# Fitting an antibody to a DUF3168 protein

An aspartate sits near the end of a helix in a DUF3168 domain-containing protein from Cohaesibacter, offering a binder both its charged side chain and its backbone. Our starting design, an antibody Fv, approaches it with two VH loops.

Target: MALDTAKAQEALVIKLTDAAICDGRVYDFLPESSSSQKGAVGQVYPFCVLDDLRIEEDDVGRAQRDLLYQVVQVWTKAGGKAEAQQISDAIKALLHRLTLAVSDGQSLRIVWENTQVFNDADGRAYRGAMRFRIHHEEDC

Starting design: VH: EVQLQQSGAELVKPGASVKLSCKASGYTFTDYVMHWVKQRPGRGLEWIGRITPIIDMAKYNEKFKSKATLTVDKPSSTAYMQLSSLTSEDSAVYYCARMLLSPRSKDRYWGQGTTLTVSS VL: QAVVTQESALTTSPGETVTLTCRSSTGAESVLPSANWVQEKPDHLFTGLIGGASIRFPGVPARFSGSLIGNKAALTITGAQTEDEAIYFCALIEGTRWVFGGGTKLTVL

Modelled complex:
């Protein structure tokens, strides 16, 4: 059964929101933003954005329906780089080596790869960018 | 199977401090925010604050910032609320609760409450 | 100091439809989709009913429904039963904090 990427991201959003990451301002879609999210809550910081899931093929040309990549971004202002790092560390602690249930018989195995924290040169904001490798597992 | 087990009733004198506990079981403690709520008869419910256990960060209702201190002990899956400088106005039932922001998360788990009586 | 306003008491009869309402003193409609409805029965028994203004939690009877009506969140009990006699609290998120209403005591006679 192929993974529904929308349901996978929904599970990630719920996971982060339940822990009140960014006070629950966790978004999986930015219809009009090029570099930052102005969601229904407006420009309230901090907030967290999940980039689109990326699916990769294996080395022999078969679709690797079981291997995905997720970038998670955290945006901060008044709390600076320290807040961005703290929230990124919390997201890593929640997701690293987690097996996350998505639907009946399906799950995601999530592995943190790296974190980069930097300031946005054009804004007075700071950003944490985390990369996760995700294995889709079907337990049947 | 999710349970929030709160500490027993307290009888304390004005001016003292008290520390109430809430032990979570049946789920991963650091995955969920924990809230604290005050109930006095005829006064409804008042939100005291919340704590995010994974980063040990509390946020408070302004009314309670000088009254309550929220902490956690991750290894024992236990949340704590300390109330200071007690007065008769602090006599109430206090609840811990898992109330979640996402509409897709179940927000059905409340502790049984701890009755605090402040009496001279 | 934000105030969440609910009716203080309502009386209904078995089989009737009753609607409880909840609004914020700020009138901010953006917070209404966060509305949670919680039932309190004797011995401090709290049960979550509705989250996200309209989403019924598992195990909650179908007679309970949540909606938004104008600048209010609403809890409707269609075909009230005697066991529905309870206090019903609304909770909204204003800014970074939860704000509870004063609760509505529902009497079913």
């Amino acid at each position: 059964m192929a993974l529904d990427t929308a349901k996978a991201q929904e599970a990630l959003v719920i996971k982060l929101t339940d822990a009140a990451i960014c006070d629950g301002r966790v978004y999986d879609f930015l219809p009009e933003s090029s570099s930052s999210q102005k969601g229904a809550v407006g420009q309230v910081y901090p907030f967290c954005v999940l980039d689109d899931l990326r699916i990769e093929e294996d080395d022999v040309g078969r679709a690797q329906r079981d291997l995905l990549y997720q970038v998670v971004q955290v945006w901060t202002k008044a709390g600076g780089k320290a807040e961005a790092q703290q929230i990124s560390d919390a997201i890593k602690a929640l997701l690293h080596r987690l097996t996350l249930a998505v639907s009946d018989g399906q799950s995601l195995r999530i592995v943190w790869e790296n974190t980069q924290v930097f300031n946005d040169a054009d804004g007075r904001a700071y950003r944490g960018a985390m990369r996760f490798r995700i294995h889709h597992e079907e337990d049947c | 199977e999710v349970q929030l087990q709160q500490s027993g009733a307290e009888l304390v004198k004005p001016g003292a401090s008290v520390k109430l506990s809430c032990k979570a079981s049946g789920y991963t403690f650091t995955d969920y925010v924990m809230h604290w709520v005050k109930q006095r008869p005829g006064r409804g419910l008042e939100w005291i604050g919340r704590i995010t256990p994974i980063i040990d960060m509390a946020k408070y209702n302004e009314k309670f910032k000088s009254k309550a201190t929220l902490t956690v002990d991750k290894p024992s899956s236990t949340a704590y609320m300390q109330l200071s400088s007690l007065t008769s106005e602090d006599s109430a039932v206090y609840y811990c609760a898992r109330m979640l922001l996402s509409p897709r998360s179940k927000d059905r788990y409340w502790g049984q409450g701890t009755t605090l009586t402040v009496s001279s | 100091q934000a105030v969440v306003t609910q009716e203080s008491a309502l009386t209904t009869s078995p089989g009737e439809t009753v609607t409880l309402t909840c609004r914020s003193s700020t009138g901010a409609e953006s917070v209404l989709p966060s509305a949670n409805w919680v039932q309190e029965k004797p011995d401090h028994l709290f049960t979550g009913l509705i989250g996200g203004a309209s989403i019924r939690f598992p195990g909650v009877p179908a007679r309970f429904s949540g909606s938004l009506i104008g600048n209010k969140a609403a809890l409707t009990i269609t075909g009230a039963q005697t066991e529905d006699e309870a206090i019903y609290f609304c909770a909204l998120i204003e800014g970074t904090r939860w704000v509870f209403g004063g609760g509505t005591k529902l009497t079913v006679l």

That aspartate is target D18. Numbering runs sequentially along each chain, rather than by an antibody scheme. Each round edits the best design so far, called the template. All structures and outcomes here are computed predictions, not laboratory measurements.

## Round 1: VH D31R and R104H

Problem: VH D31, in CDR-H1, forms a salt bridge with target K15. VH R104, in CDR-H3, forms another with target E10 and rests against I14. What happens with arginine at 31 and histidine at 104?

Solution: The variant scores far below the template and is dropped. It has no reliable pose to inspect, but placing a positive charge beside target K15 plausibly contributes.

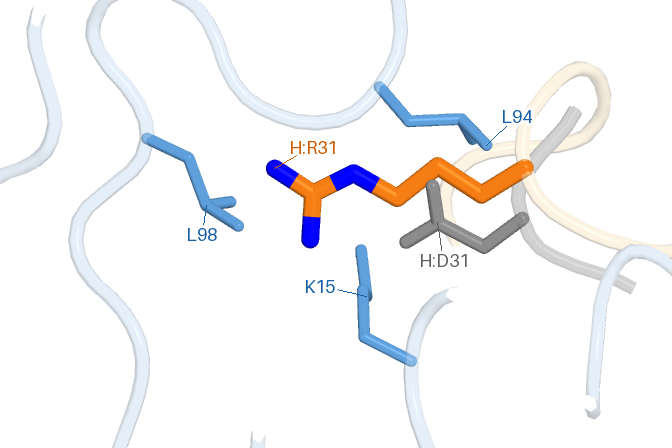
VH D31R overlaid on the earlier pose, with the old side chain gray, the new one orange, and target K15, L94 and L98 blue. Here and below, any dashes link polar atoms that lie close in one sampled model; the discussion ignores those that don't recur across predictions.

## Round 2: VH R50K and L100K

Problem: VH R50, in CDR-H2, pairs with target D23, while VH L100, in CDR-H3, lies against target D18. Does lysine suit these acidic neighbors?

Solution: The pair comes out far behind in the prediction, so the template stays. No dependable pose emerges. Lysine may miss arginine's reach and hydrogen-bonding geometry, or disturb CDR-H3; the edits cannot be separated.

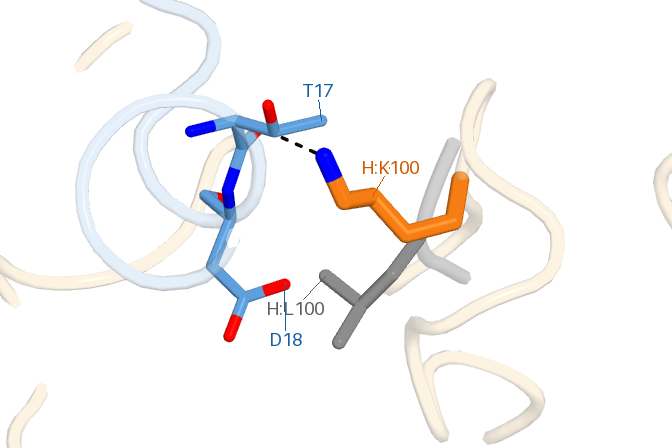
VH L100K beside target T17 and D18.

## Round 3: VH I55L

Problem: VH I55, in CDR-H2, touches A90 on a target helix. What does leucine, the same size but differently branched, do here?

Solution: It is predicted to bind more tightly and becomes the template. VH L55 reaches target Q86 as well as A90, suggesting that branching farther from the backbone fits this helix better.

Its neighbors adjust. VH I54 shifts from target A93 to A90, and VH T52 trades its hydrogen bond to target A19 for contact with A20. VH R104 stops packing against target E10.

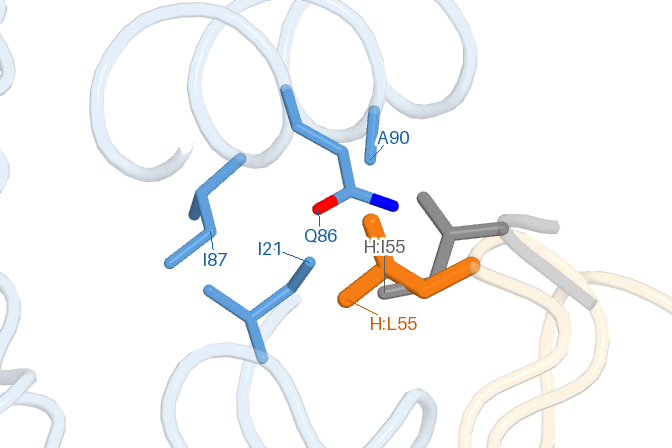
VH I55L among target I21, Q86, I87 and A90.

## Round 4: VH M57I and VL W98Y

Problem: VH M57, in CDR-H2, only grazes target Q86, and VL W98, in CDR-L3, has no lasting target contact. Do isoleucine and tyrosine make a difference?

Solution: The variant scores about level with the template, and neither edit is kept. VH I57 still just brushes target Q86 and VL Y98 remains unengaged, so both positions seem peripheral.

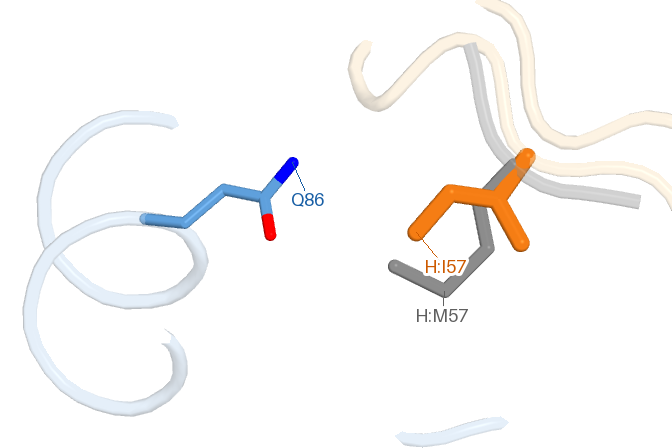
VH M57I near target Q86.

## Round 5: VH D31Y and L100S

Problem: VH D31 has its salt bridge to target K15 and a backbone hydrogen bond to A19. VH L100 now only skims target D18. How do tyrosine at 31 and serine at 100 compare?

Solution: The prediction is roughly a tie, and the template stands. VH Y31 keeps the backbone bond and lies against target K15, L94 and L98, while VH S100 hydrogen-bonds to target D18. VH L101 also meets target G24, and VH R104 regains packing with target E10. These additions may merely offset the lost salt bridge.

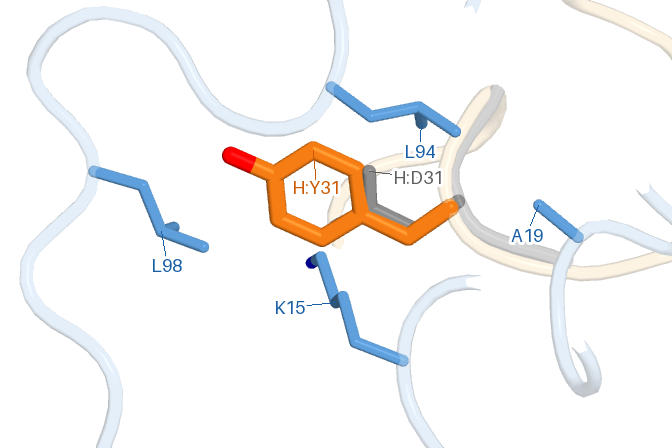
VH D31Y with target K15, A19, L94 and L98.

## Round 6: VH V33A, VH R104L and VL V31E

Problem: VH V33, in CDR-H1, bonds backbone to backbone with target D18 and touches A20. VH R104 leans on target I14, while VL V31, in CDR-L1, has no regular target partner. What follows from alanine, leucine and glutamate, respectively?

Solution: The trio comes out ahead in the prediction, and all three enter the template. VH A33 loses target A20 but keeps the backbone bond. VH L104 contacts both target E10 and I14, and VL E31 makes no stable contact. Nonpolar packing at 104 may suit this helix, though no single edit can claim the gain.

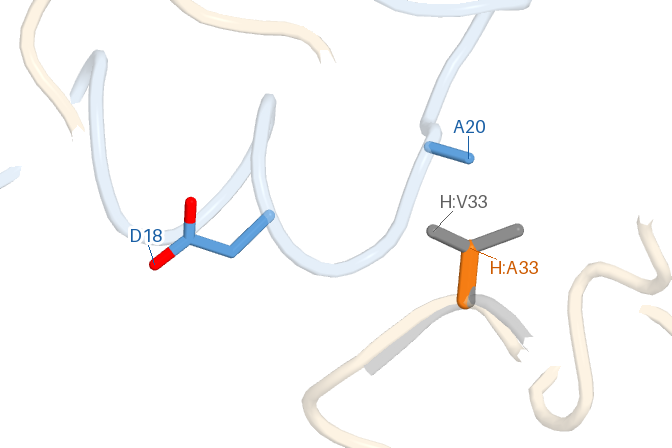
VH V33A beside target D18 and A20.

## Round 7: VH I54T and VL E94Q

Problem: VH I54, in CDR-H2, sits against target A90 and L94. VL E94, in CDR-L3, makes no consistent target contact. How do threonine and glutamine fare in their places?

Solution: The variant is predicted to bind far more weakly and is discarded. The contacts do not explain this: VH T54 touches the same residues, and VL Q94 gains no partner. One possibility is the cost of burying a hydroxyl against a nonpolar patch.

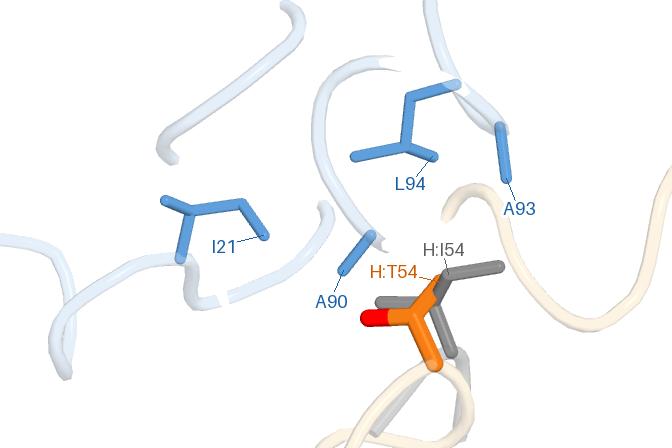
VH I54T facing target I21, A90, A93 and L94.

## Round 8: VH T30W and VL E94Y

Problem: VH T30, in CDR-H1, lightly brushes target A19 and L94, while VL E94 lacks a target partner. What do two aromatic side chains change?

Solution: The prediction hardly moves, so the template is retained. VH W30 makes the same glancing contacts, and VL Y94 forms nothing lasting. This tolerance at VL 94 points toward VH I54T as the likelier trouble in round 7.

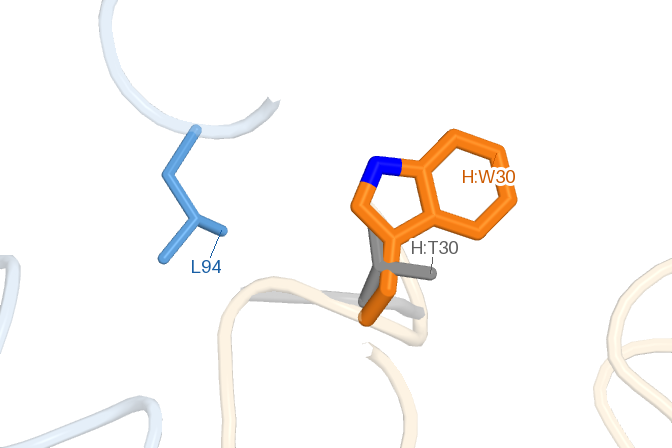
VH T30W near target L94.

## Round 9: VL S30T

Problem: VL S30, in CDR-L1, has no persistent contact with the target. Does threonine's extra methyl group matter?

Solution: It scores about the same as the template and is not adopted. VL T30 is equally unengaged, probably leaving the methyl nothing to rest against.

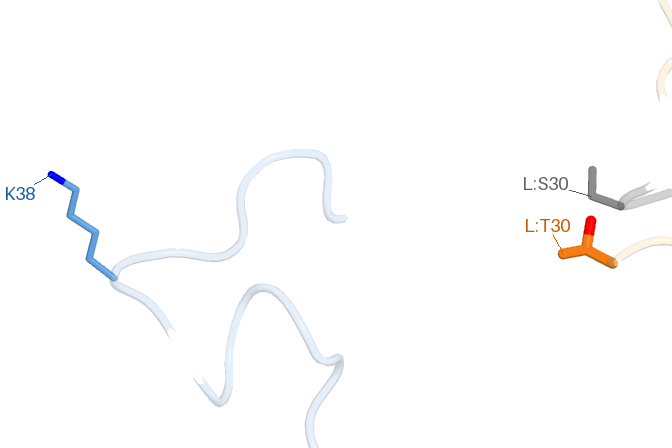
VL S30T with target K38.

## Round 10: VH T52S and VL W98Y

Problem: VH T52, in CDR-H2, rests on target A20, and VL W98 does not regularly meet the target. What comes of trimming them to serine and tyrosine?

Solution: This pair scores above the template, and both edits carry forward. VH S52 hydrogen-bonds to the backbone of target A19. VH L55 adds contact with target I21, and VL T96 gains a hydrogen bond to target D23.

The smaller serine may let CDR-H2 settle against the target loop. VL W98Y was part of a tie in round 4, which supports that reading, but VH T52S is not tested alone.

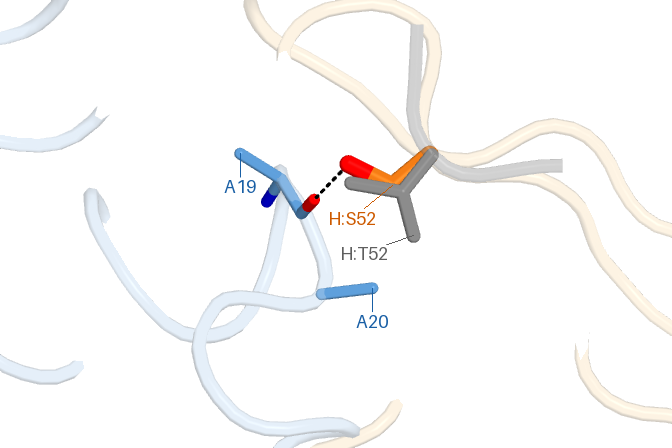
VH T52S beside target A19 and A20.

## Round 11: VH D31G and S105R

Problem: VH D31 pairs with target K15 and bonds to the A19 backbone. VH S105, in CDR-H3, hydrogen-bonds to target D18. What is the effect of glycine at 31 and arginine at 105?

Solution: The variant comes out behind in the prediction and is set aside. VH G31 keeps only the backbone bond. VH R105 touches target I14 and D18, forming a salt bridge with the latter. The new bridge may not repay the lost one, since glycine, unlike tyrosine in round 5, offers no packing in exchange.

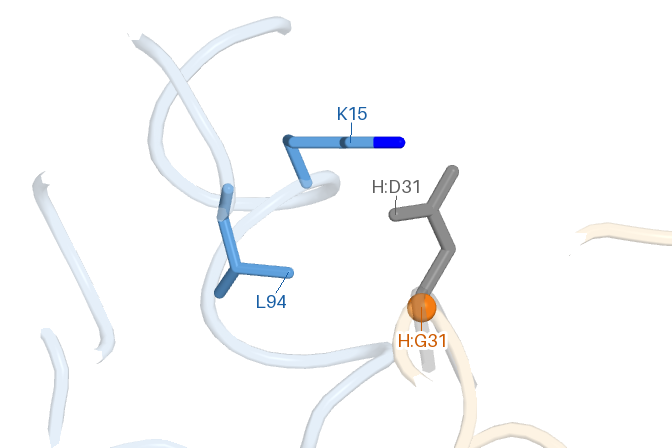
VH D31G near target K15 and L94.

## Round 12: VH L101Y and L104F

Problem: In CDR-H3, VH L101 contacts target A20, and VH L104 lies across target E10 and I14. How do aromatic rings compare with these leucines?

Solution: Predicted binding is weaker, so both leucines stay. VH Y101 spreads over target A20, D23 and G24, while VH F104 retains only target I14. VH L55 loses its packing with target Q86, and VL T96 its hydrogen bond to target D23. The rings may nudge the wider interface out of register.

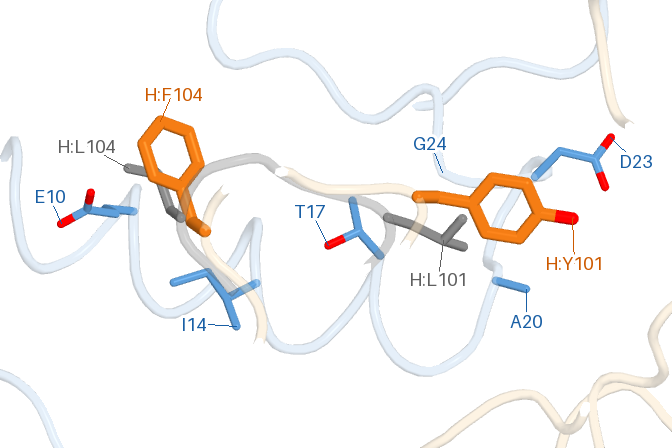
VH L101Y and L104F with target E10, I14, T17, A20, D23 and G24.

## Round 13: VH L55F, VH D107Q and VL T96D

Problem: VH L55 nestles among target I21, Q86, I87 and A90, with a backbone hydrogen bond to Q86. VH D107, in CDR-H3, has no sustained target contact, and VL T96, in CDR-L3, touches and hydrogen-bonds to target D23. What do phenylalanine, glutamine and aspartate bring?

Solution: Together they score far below the template and are rejected. The prediction settles on no trustworthy pose. Crowding at VH 55 and repulsion between VL D96 and target D23 are both plausible causes.

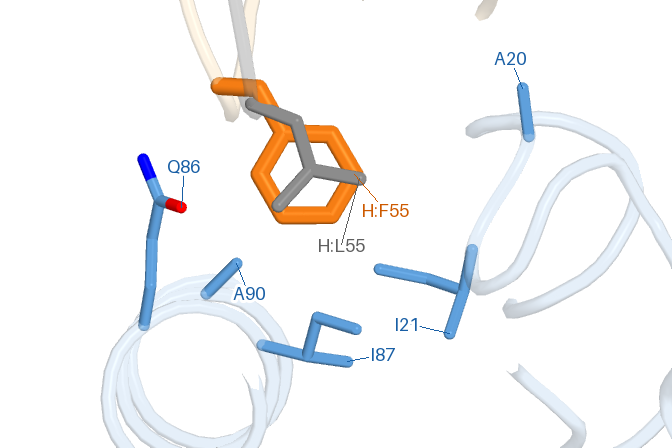
VH L55F among target A20, I21, Q86, I87 and A90.

## Round 14: VH I54Y

Problem: VH I54 covers target A90 and L94. How does this patch respond to tyrosine?

Solution: This single edit falls far behind in the prediction, and isoleucine stays. The pose is too uncertain to read contacts from. Tyrosine is probably too bulky or too polar, and together with round 7 this suggests a preference for a compact, nonpolar side chain.

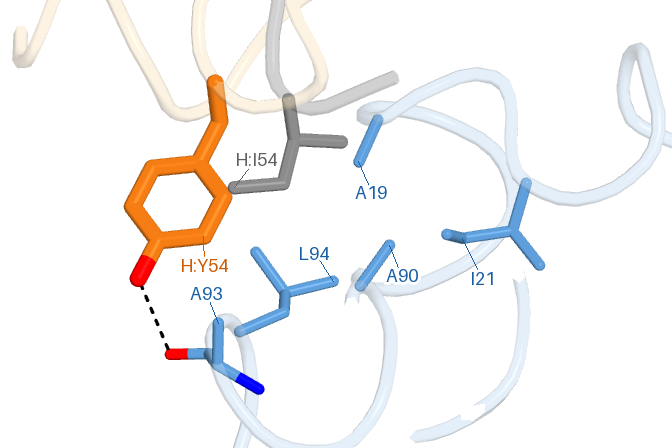
VH I54Y with target A19, I21, A90, A93 and L94.

## Round 15: VH M57I, VH L104K and VL A53T

Problem: VH M57 grazes target Q86, VH L104 rests on target E10 and I14, and VL A53, in CDR-L2, lacks a stable target contact. What happens with isoleucine, lysine and threonine, respectively?

Solution: The variant scores about even with the template, which is kept. VH K104 preserves both contacts and adds a salt bridge to target E10, while the other edits change no contacts. Lysine's hydrocarbon stem may stand in for leucine, with the bridge adding little once the charges shed water.

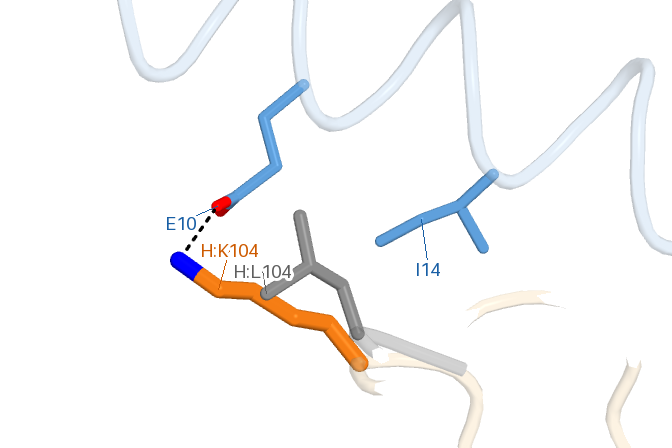
VH L104K beside target E10 and I14.

## What this target wants

The best design is the template from round 10, which scores far above the start and has a confidently predicted interface. It carries VH V33A, T52S, I55L and R104L, plus VL V31E and W98Y.

Final design: VH: EVQLQQSGAELVKPGASVKLSCKASGYTFTDYAMHWVKQRPGRGLEWIGRISPILDMAKYNEKFKSKATLTVDKPSSTAYMQLSSLTSEDSAVYYCARMLLSPLSKDRYWGQGTTLTVSS VL: QAVVTQESALTTSPGETVTLTCRSSTGAESELPSANWVQEKPDHLFTGLIGGASIRFPGVPARFSGSLIGNKAALTITGAQTEDEAIYFCALIEGTRYVFGGGTKLTVL

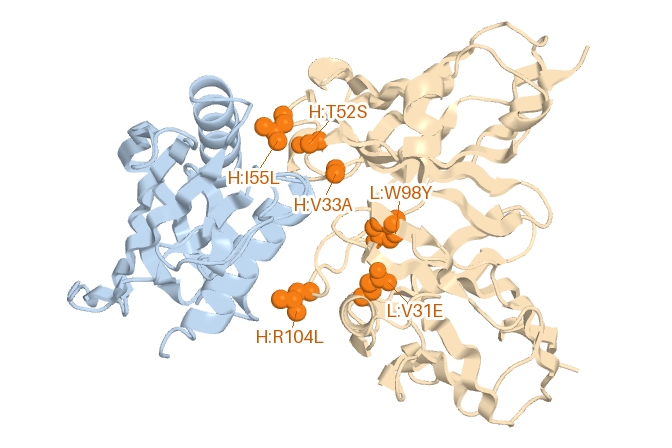
The final complex, with the target pale blue, the binder pale orange and side chains that differ from the start as orange spheres.

The predictions favor medium-sized aliphatic side chains on the target's nonpolar patches: VH I54 on target A90 and L94, VH L55 among target I21, Q86, I87 and A90, and VH L101 on target A20. VH 104 covers target E10 and I14, where leucine serves and lysine appears tolerated.

Around target D18, they favor small residues and hydrogen bonds. VH A33 bonds to its backbone and VH S105 to its side chain, with VH Y32 packed alongside, while VH D31 and S52 hold the backbone of target A19. Complementary charges flank this center: VH D31 meets target K15, and VH R50 and K59 meet target D23, helped by the hydroxyl of VL T96.

The predictions argue most directly against tyrosine at VH 54. Combined edits also caution against threonine there, aromatic rings at VH 55, 101 and 104, glycine at VH 31, lysines at VH 50 and 100, and like charges facing target K15 or D23. Edits confined to the fringe of the interface change little.